The target is a bacterial DUF397 domain-containing protein, or possibly one domain of it.

Target sequence: MPLDWTRVMDRYDGGVRIPTVAGGKTLEITGVDDTGVHIRNSLWRDVLAREHLEKAAGLIESDRMSRHAGLFVEEYRALVADVRATSAAHVLKDLGYLE

Starting minibinder: NSEELIRRAIEITEKVYARNPAARSNAEAALRILRRALKNGGKLSQEDRRKVFDEISDFLTDEEEAEFVALLRELEALNQ

A model of the two together, with the target as the first chain:
């Protein structure tokens, strides 16, 4: 199933902290819009592009990328984007695409 | 100086590598960037600082994260 961006916007509206893949820490989501999921850490604010998240979700649903977090980051860098792969993993796990 | 800051960042990242097998791929990616910067006179671009932190921050203790953030901020100031 394609990633439903309306569901993403509803889930992250107003900001939220989600667990990291490893656990014990959280990723801060400051908001969401039509272009992406906005995140923050101690050093900077950043955006996980909608296009990248949709592409990664599609590859997972078609069995072209792994659902296992241990393999996801390297595959994401190769197939989707060379930046922010770890943050993308946290979000995609929170959305139910990673195990 | 820049080299000293990068060496400390490497030390922290090597601890992550050693203690957490699940972090190995991430730590290796961060180490490649940091070691290259050390060989290049201690210069670490904004893009590379972002990549390094994105790779390893999930695996740092709170104390290590605070120190790593301070190191990266000092490196940014020195590279201006």

All structures and effects on binding described here are computed predictions, not measurements.

The first round changes the binder's phenylalanine 53 to valine, and predicted affinity decreases. Phe53, on the third helix, lies against Asn41, Leu43 and Trp44 of the target. With valine, the model cannot place the binder reliably, perhaps because the short side chain leaves this largely hydrophobic patch unfilled. The starting sequence remains the working design.

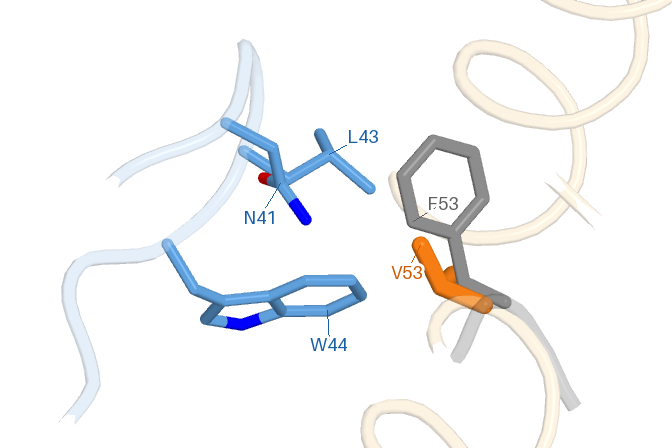
Phenylalanine 53 to valine beside Asn41, Leu43 and Trp44, with the old side chain gray, the new one orange and target residues blue. In every panel, a dashed line is a polar contact in that particular model; the text counts only contacts that most of the models share.

Round two changes phenylalanine 59 to valine and is predicted to be harmless. Phe59, at the end of the same helix, rests on the target's Ala22, which valine only grazes. This small nonpolar contact appears to contribute little. With nothing gained, Phe59 stays.

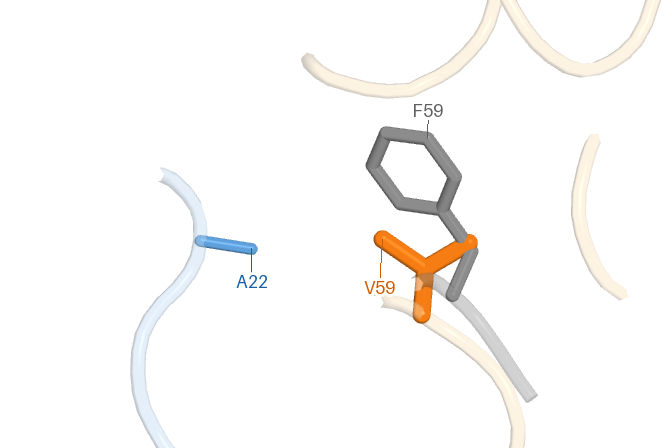
Phenylalanine 59 to valine, with target Ala22.

In round three, glutamate 55 to glutamine scores below the working design. Glu55, in the third helix, forms a salt bridge with the target's Arg77, and the variant has no dependable bound position. Glutamine is similar in size but neutral, which suggests that the negative charge matters. The change is dropped.

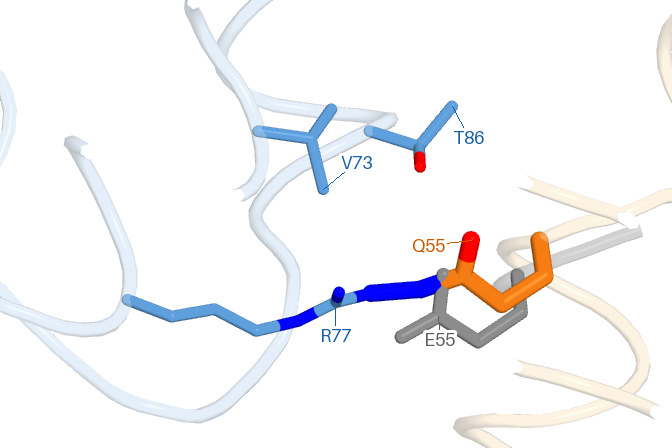
Glutamate 55 to glutamine, near target Val73, Arg77 and Thr86.

Round four combines aspartate 54 to tyrosine with leucine 60 to phenylalanine, and predicted affinity is about the same. Asp54 hydrogen-bonds along the target's Arg84 to Ser87. Tyrosine instead hydrogen-bonds to the target's Trp44 and Asp46 and lies against both, as well as Arg84. Loop position 60 keeps its backbone bond to the target's Lys25, while the binder's Asp58 switches its hydrogen bond from Thr20 to His90. Gains and losses may cancel, and neither change is kept.

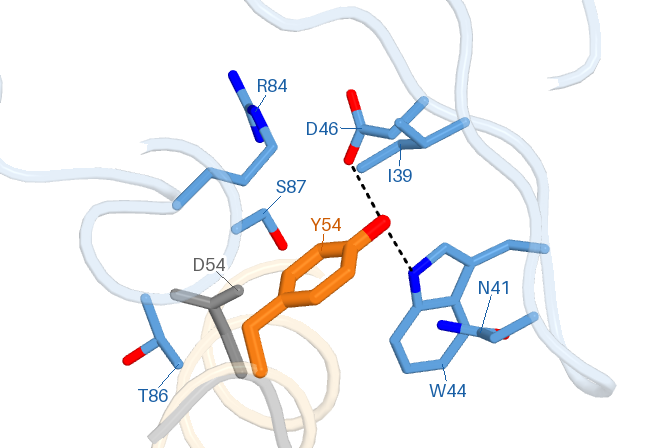
Aspartate 54 to tyrosine, with target Trp44, Asp46, Arg84, Thr86 and Ser87 among the surrounding residues.

Round five pairs arginine 50 to lysine with lysine 51 to tyrosine, and the modelled interface improves. Lys50, early in the third helix, behaves like the arginine: it rests on the target's Trp44, pairs with Asp46 and sits near the like-charged Arg84. Position 51 trades a salt bridge with the target's Asp82 for a hydrogen bond to Arg77, still touching Val83. The binder's Asp54 loses its bonds to Ala85 and Thr86. A neutral residue may suit the neighbourhood of Arg77, but the two effects cannot be separated. Both changes enter the working design.

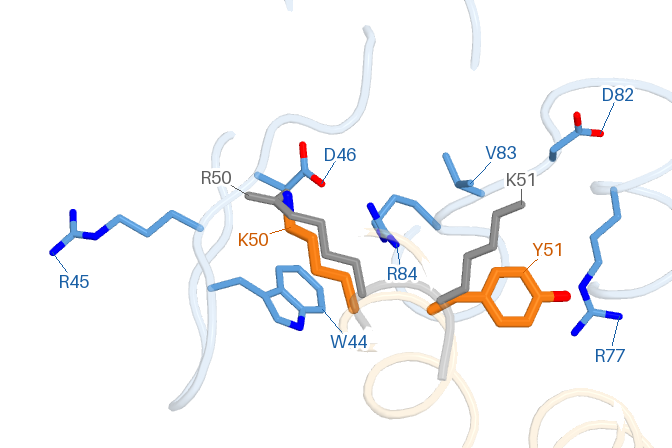
Arginine 50 to lysine and lysine 51 to tyrosine, near target Trp44, Asp46, Arg77, Asp82, Val83 and Arg84.

In round six, aspartate 58 to serine makes the binder more likely to bind, by the model. Asp58, late in the third helix, hydrogen-bonds to the target's Thr20 and Ala22 backbone and touches His90. Serine retains only contact with Thr20. Elsewhere, the binder's Lys50 gains a backbone hydrogen bond to Trp44, and its Arg73 stops resting on Leu43. The local losses do not explain the gain, though a small neutral residue may be cheaper to bury than a carboxylate. Ser58 is carried forward.

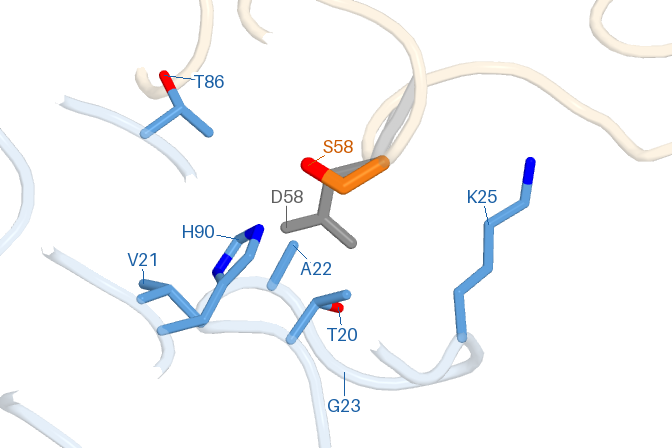
Aspartate 58 to serine, with target Thr20, Ala22, Lys25 and His90 among its neighbours.

Round seven changes lysine 50 to glycine, and predicted affinity decreases sharply. The salt bridge to the target's Asp46 and the backbone bond to Trp44 disappear, leaving only faint contact with Trp44 and Arg84. The binder's Tyr51, Ser57 and Glu65 also lose contacts, although its Asp62 pairs with Lys25. A long, positive side chain seems to anchor this end of the helix, and glycine may also loosen the helix itself. Lys50 is retained.

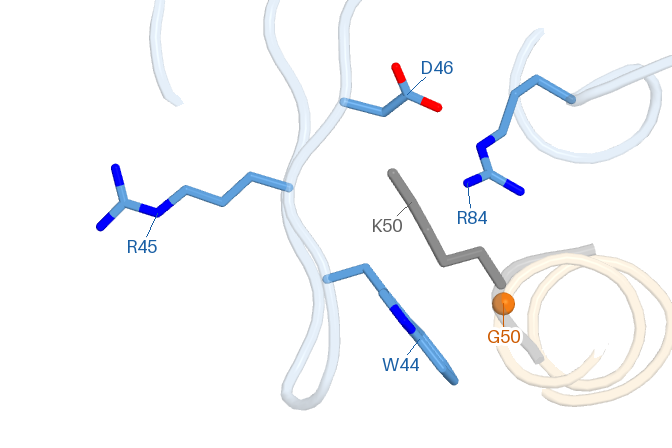
Lysine 50 to glycine, facing target Trp44, Arg45, Asp46 and Arg84.

Round eight tests leucine 60 to phenylalanine alone, which is predicted to be harmful. The residue's backbone bond to the target's Lys25 persists, and the binder's Asp62 gains a salt bridge there. However, the binder's Lys50 and Ser57 lose their backbone bonds to Trp44 and Lys25, respectively. The ring adds no contact and may shift the helix. Leu60 stays; the neutral result in round four involved a different background and a second change.

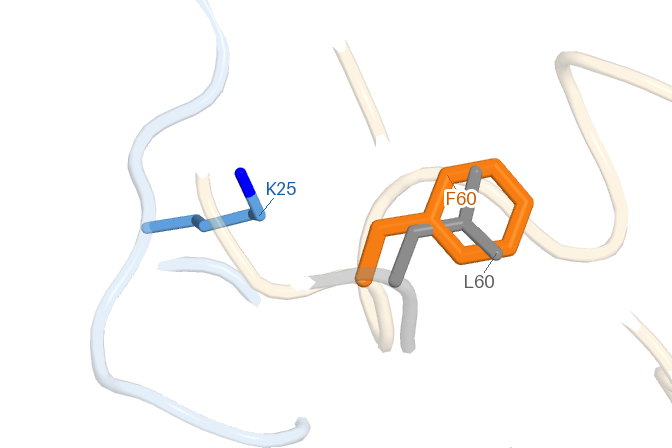
Leucine 60 to phenylalanine, beside target Lys25.

In round nine, glutamate 47 to tyrosine together with aspartate 62 to glutamate scores far below the working design. Glu47, in the third helix, forms a salt bridge with the target's Arg84, while Asp62, in the fourth, only brushes Lys25. The model finds no reliable arrangement for the variant. Losing the charge opposite Arg84 is a plausible cause, but neither change is tested alone. Both are discarded.

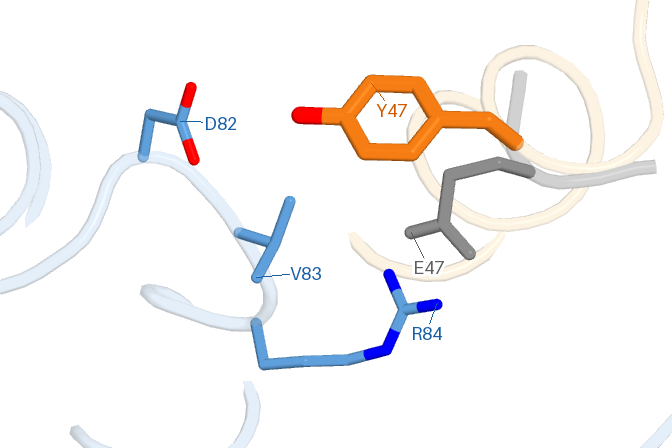
Glutamate 47 to tyrosine, near target Asp82, Val83 and Arg84.

Round ten changes serine 57 to tyrosine, and predicted affinity increases. Ser57, in the third helix, contributes a backbone hydrogen bond to the target's Lys25. Tyrosine instead bonds to the backbone of Thr26, on a target strand, and lies against Asn41. The binder's Asp62 gains a salt bridge with Lys25, while its Ser25 loses contact with Glu74. The ring probably fills space that serine leaves open, with a hydroxyl suited to the polar strand. Tyr57 joins the working design.

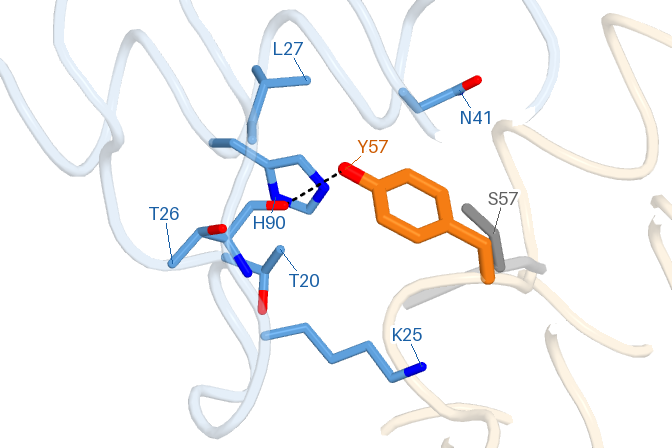
Serine 57 to tyrosine, with target Lys25, Thr26, Leu27 and Asn41 among the residues shown.

With glutamate 55 to alanine in round eleven, the modelled interface deteriorates. Glu55 here pairs with the target's Arg77 and hydrogen-bonds to Thr86, and alanine hardly reaches either. New contacts form elsewhere, but the binder's Lys50 and Asp54 lose interactions with Trp44, and its Tyr57 leaves Asn41. Like the glutamine result, this points to a need for negative charge, and Glu55 remains.

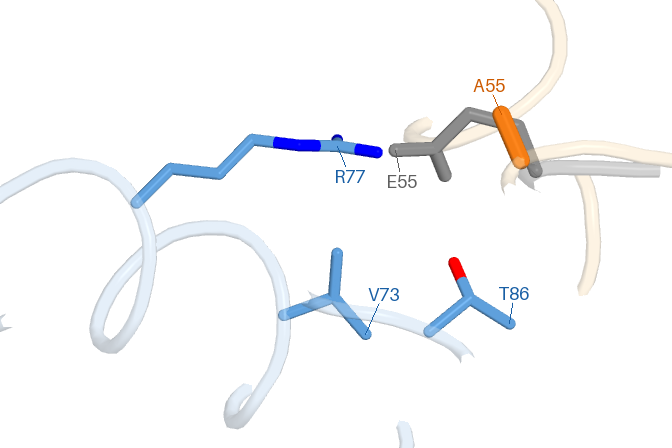
Glutamate 55 to alanine, opposite target Val73, Arg77 and Thr86.

Round twelve changes leucine 72 to tyrosine, leaving the binder much less likely to bind, by the model. Either residue, on the fourth helix, contacts the target's Leu43. With tyrosine, the binder's Lys50 and Arg73 lose hydrogen bonds to Trp44 and Ser42, and its Tyr57 moves from Asn41 to Lys25. The larger, more polar side chain may sit poorly at this hydrophobic contact. The change is rejected.

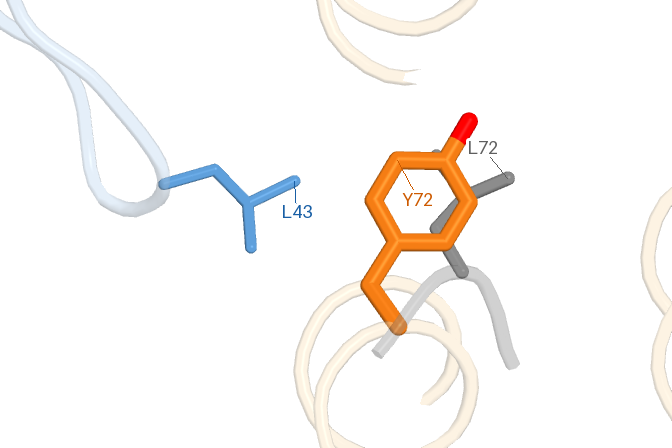
Leucine 72 to tyrosine, against target Leu43.

In round thirteen, leucine 72 to phenylalanine scores level with the working design. Contact with the target's Leu43 is preserved, and the binder's Val69 now touches Ser42. An aromatic ring is evidently tolerated, so tyrosine's penalty probably comes from its hydroxyl. Leu72 is left in place.

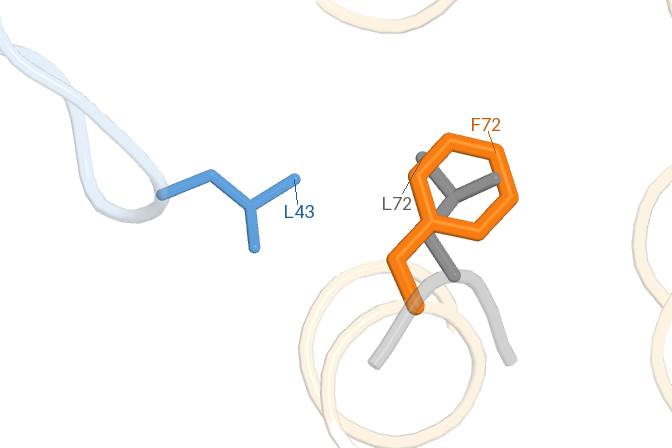
Leucine 72 to phenylalanine, against target Leu43.

Round fourteen changes phenylalanine 53 to tyrosine and is predicted to be very harmful. Tyrosine keeps the contacts with the target's Asn41 and Leu43 and also reaches Trp44. However, the binder's Lys50 loses its backbone bond to Trp44, its Asp54 separates from that residue, and its Tyr57 shifts from Asn41 to Lys25. The added hydroxyl seems to crowd a snug site and displace neighbouring residues. Phe53 is kept.

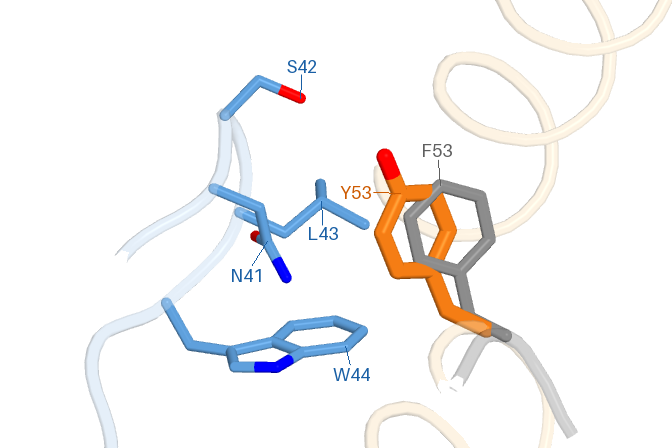
Phenylalanine 53 to tyrosine, beside target Asn41, Ser42, Leu43 and Trp44.

For phenylalanine 59 to tyrosine, in round fifteen, predicted affinity decreases. Both rings rest on the target's Ala22, but the binder's Tyr57 loses its bond to the Thr26 backbone. Since valine is tolerated here, nonpolar character may matter more than size, although the contacts do not show how the hydroxyl affects Tyr57. The working design is unchanged.

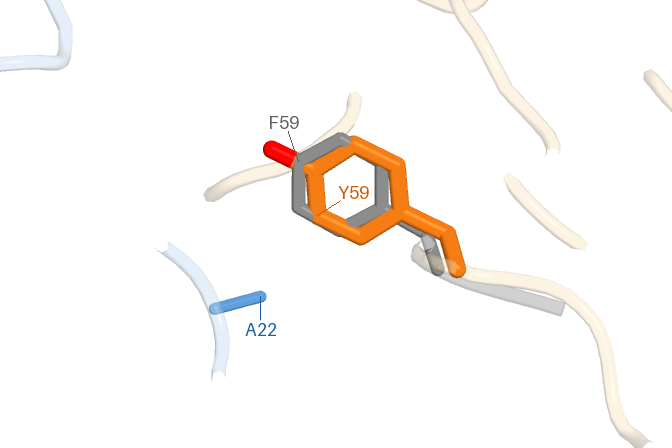
Phenylalanine 59 to tyrosine, with target Ala22.

Round sixteen changes phenylalanine 53 to leucine, and the modelled interface deteriorates markedly. Leucine touches the target's Leu43 but not Asn41. The binder's Tyr57 also loses Asn41, and its Lys50 loses the backbone bond to Trp44. Taken with valine and tyrosine, this suggests that the site needs the size and flat, nonpolar shape of phenylalanine. The change is not adopted.

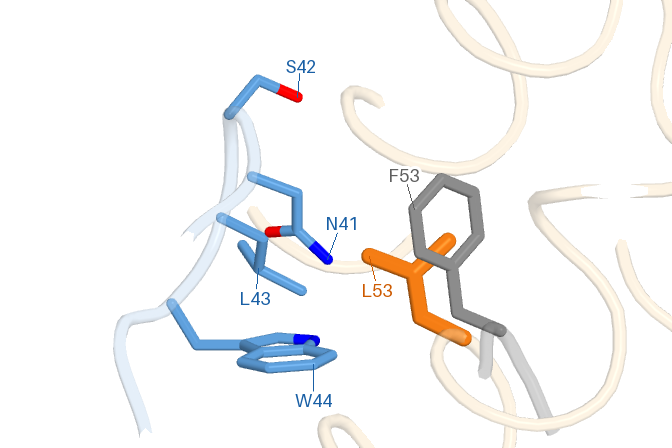
Phenylalanine 53 to leucine, beside target Asn41, Ser42, Leu43 and Trp44.

The best design is the one from round ten, carrying Lys50, Tyr51, Tyr57 and Ser58. It scores far above the starting design, and its interface is predicted with confidence.

Final sequence: NSEELIRRAIEITEKVYARNPAARSNAEAALRILRRALKNGGKLSQEDRKYVFDEIYSFLTDEEEAEFVALLRELEALNQ

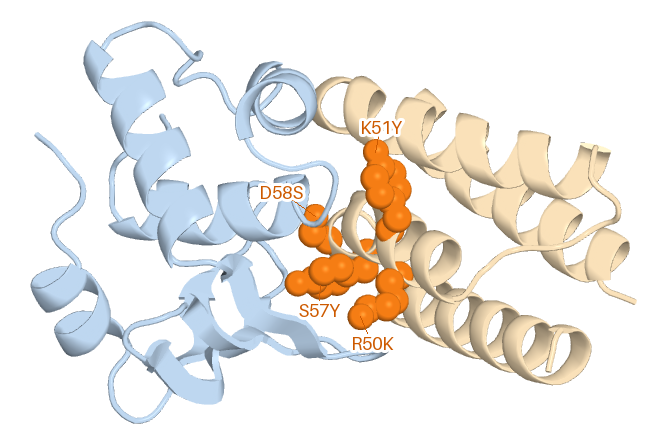
The final complex, with the target pale blue, the binder pale orange and side chains that differ from the start as orange spheres.

The predictions favor a binder whose third helix carries most of the interface, supported by the fourth. The target's patch around Leu43 is best served by phenylalanine at binder position 53 and leucine or phenylalanine at 72. A long, positive residue at 50 suits the target's Trp44 and Asp46, while glutamate at 55 complements Arg77. Tyrosine at 57 reaches the target's Thr26 and Asn41, and small, neutral serine at 58 is preferred to aspartate beside Thr20. Tyr51 is favored only as tested, together with Lys50. Aspartate at 54 and glutamate at 47 offer negative charge to the target's Arg84, though neither is tested alone.

The predictions argue against tyrosine at the nonpolar positions 53, 59 and 72, smaller aliphatic residues at 53, glycine at 50, neutral residues at 55 and phenylalanine alone at 60. They also favor preserving the backbone bond from the binder's Lys50 to the target's Trp44, which many lower-scoring variants lose.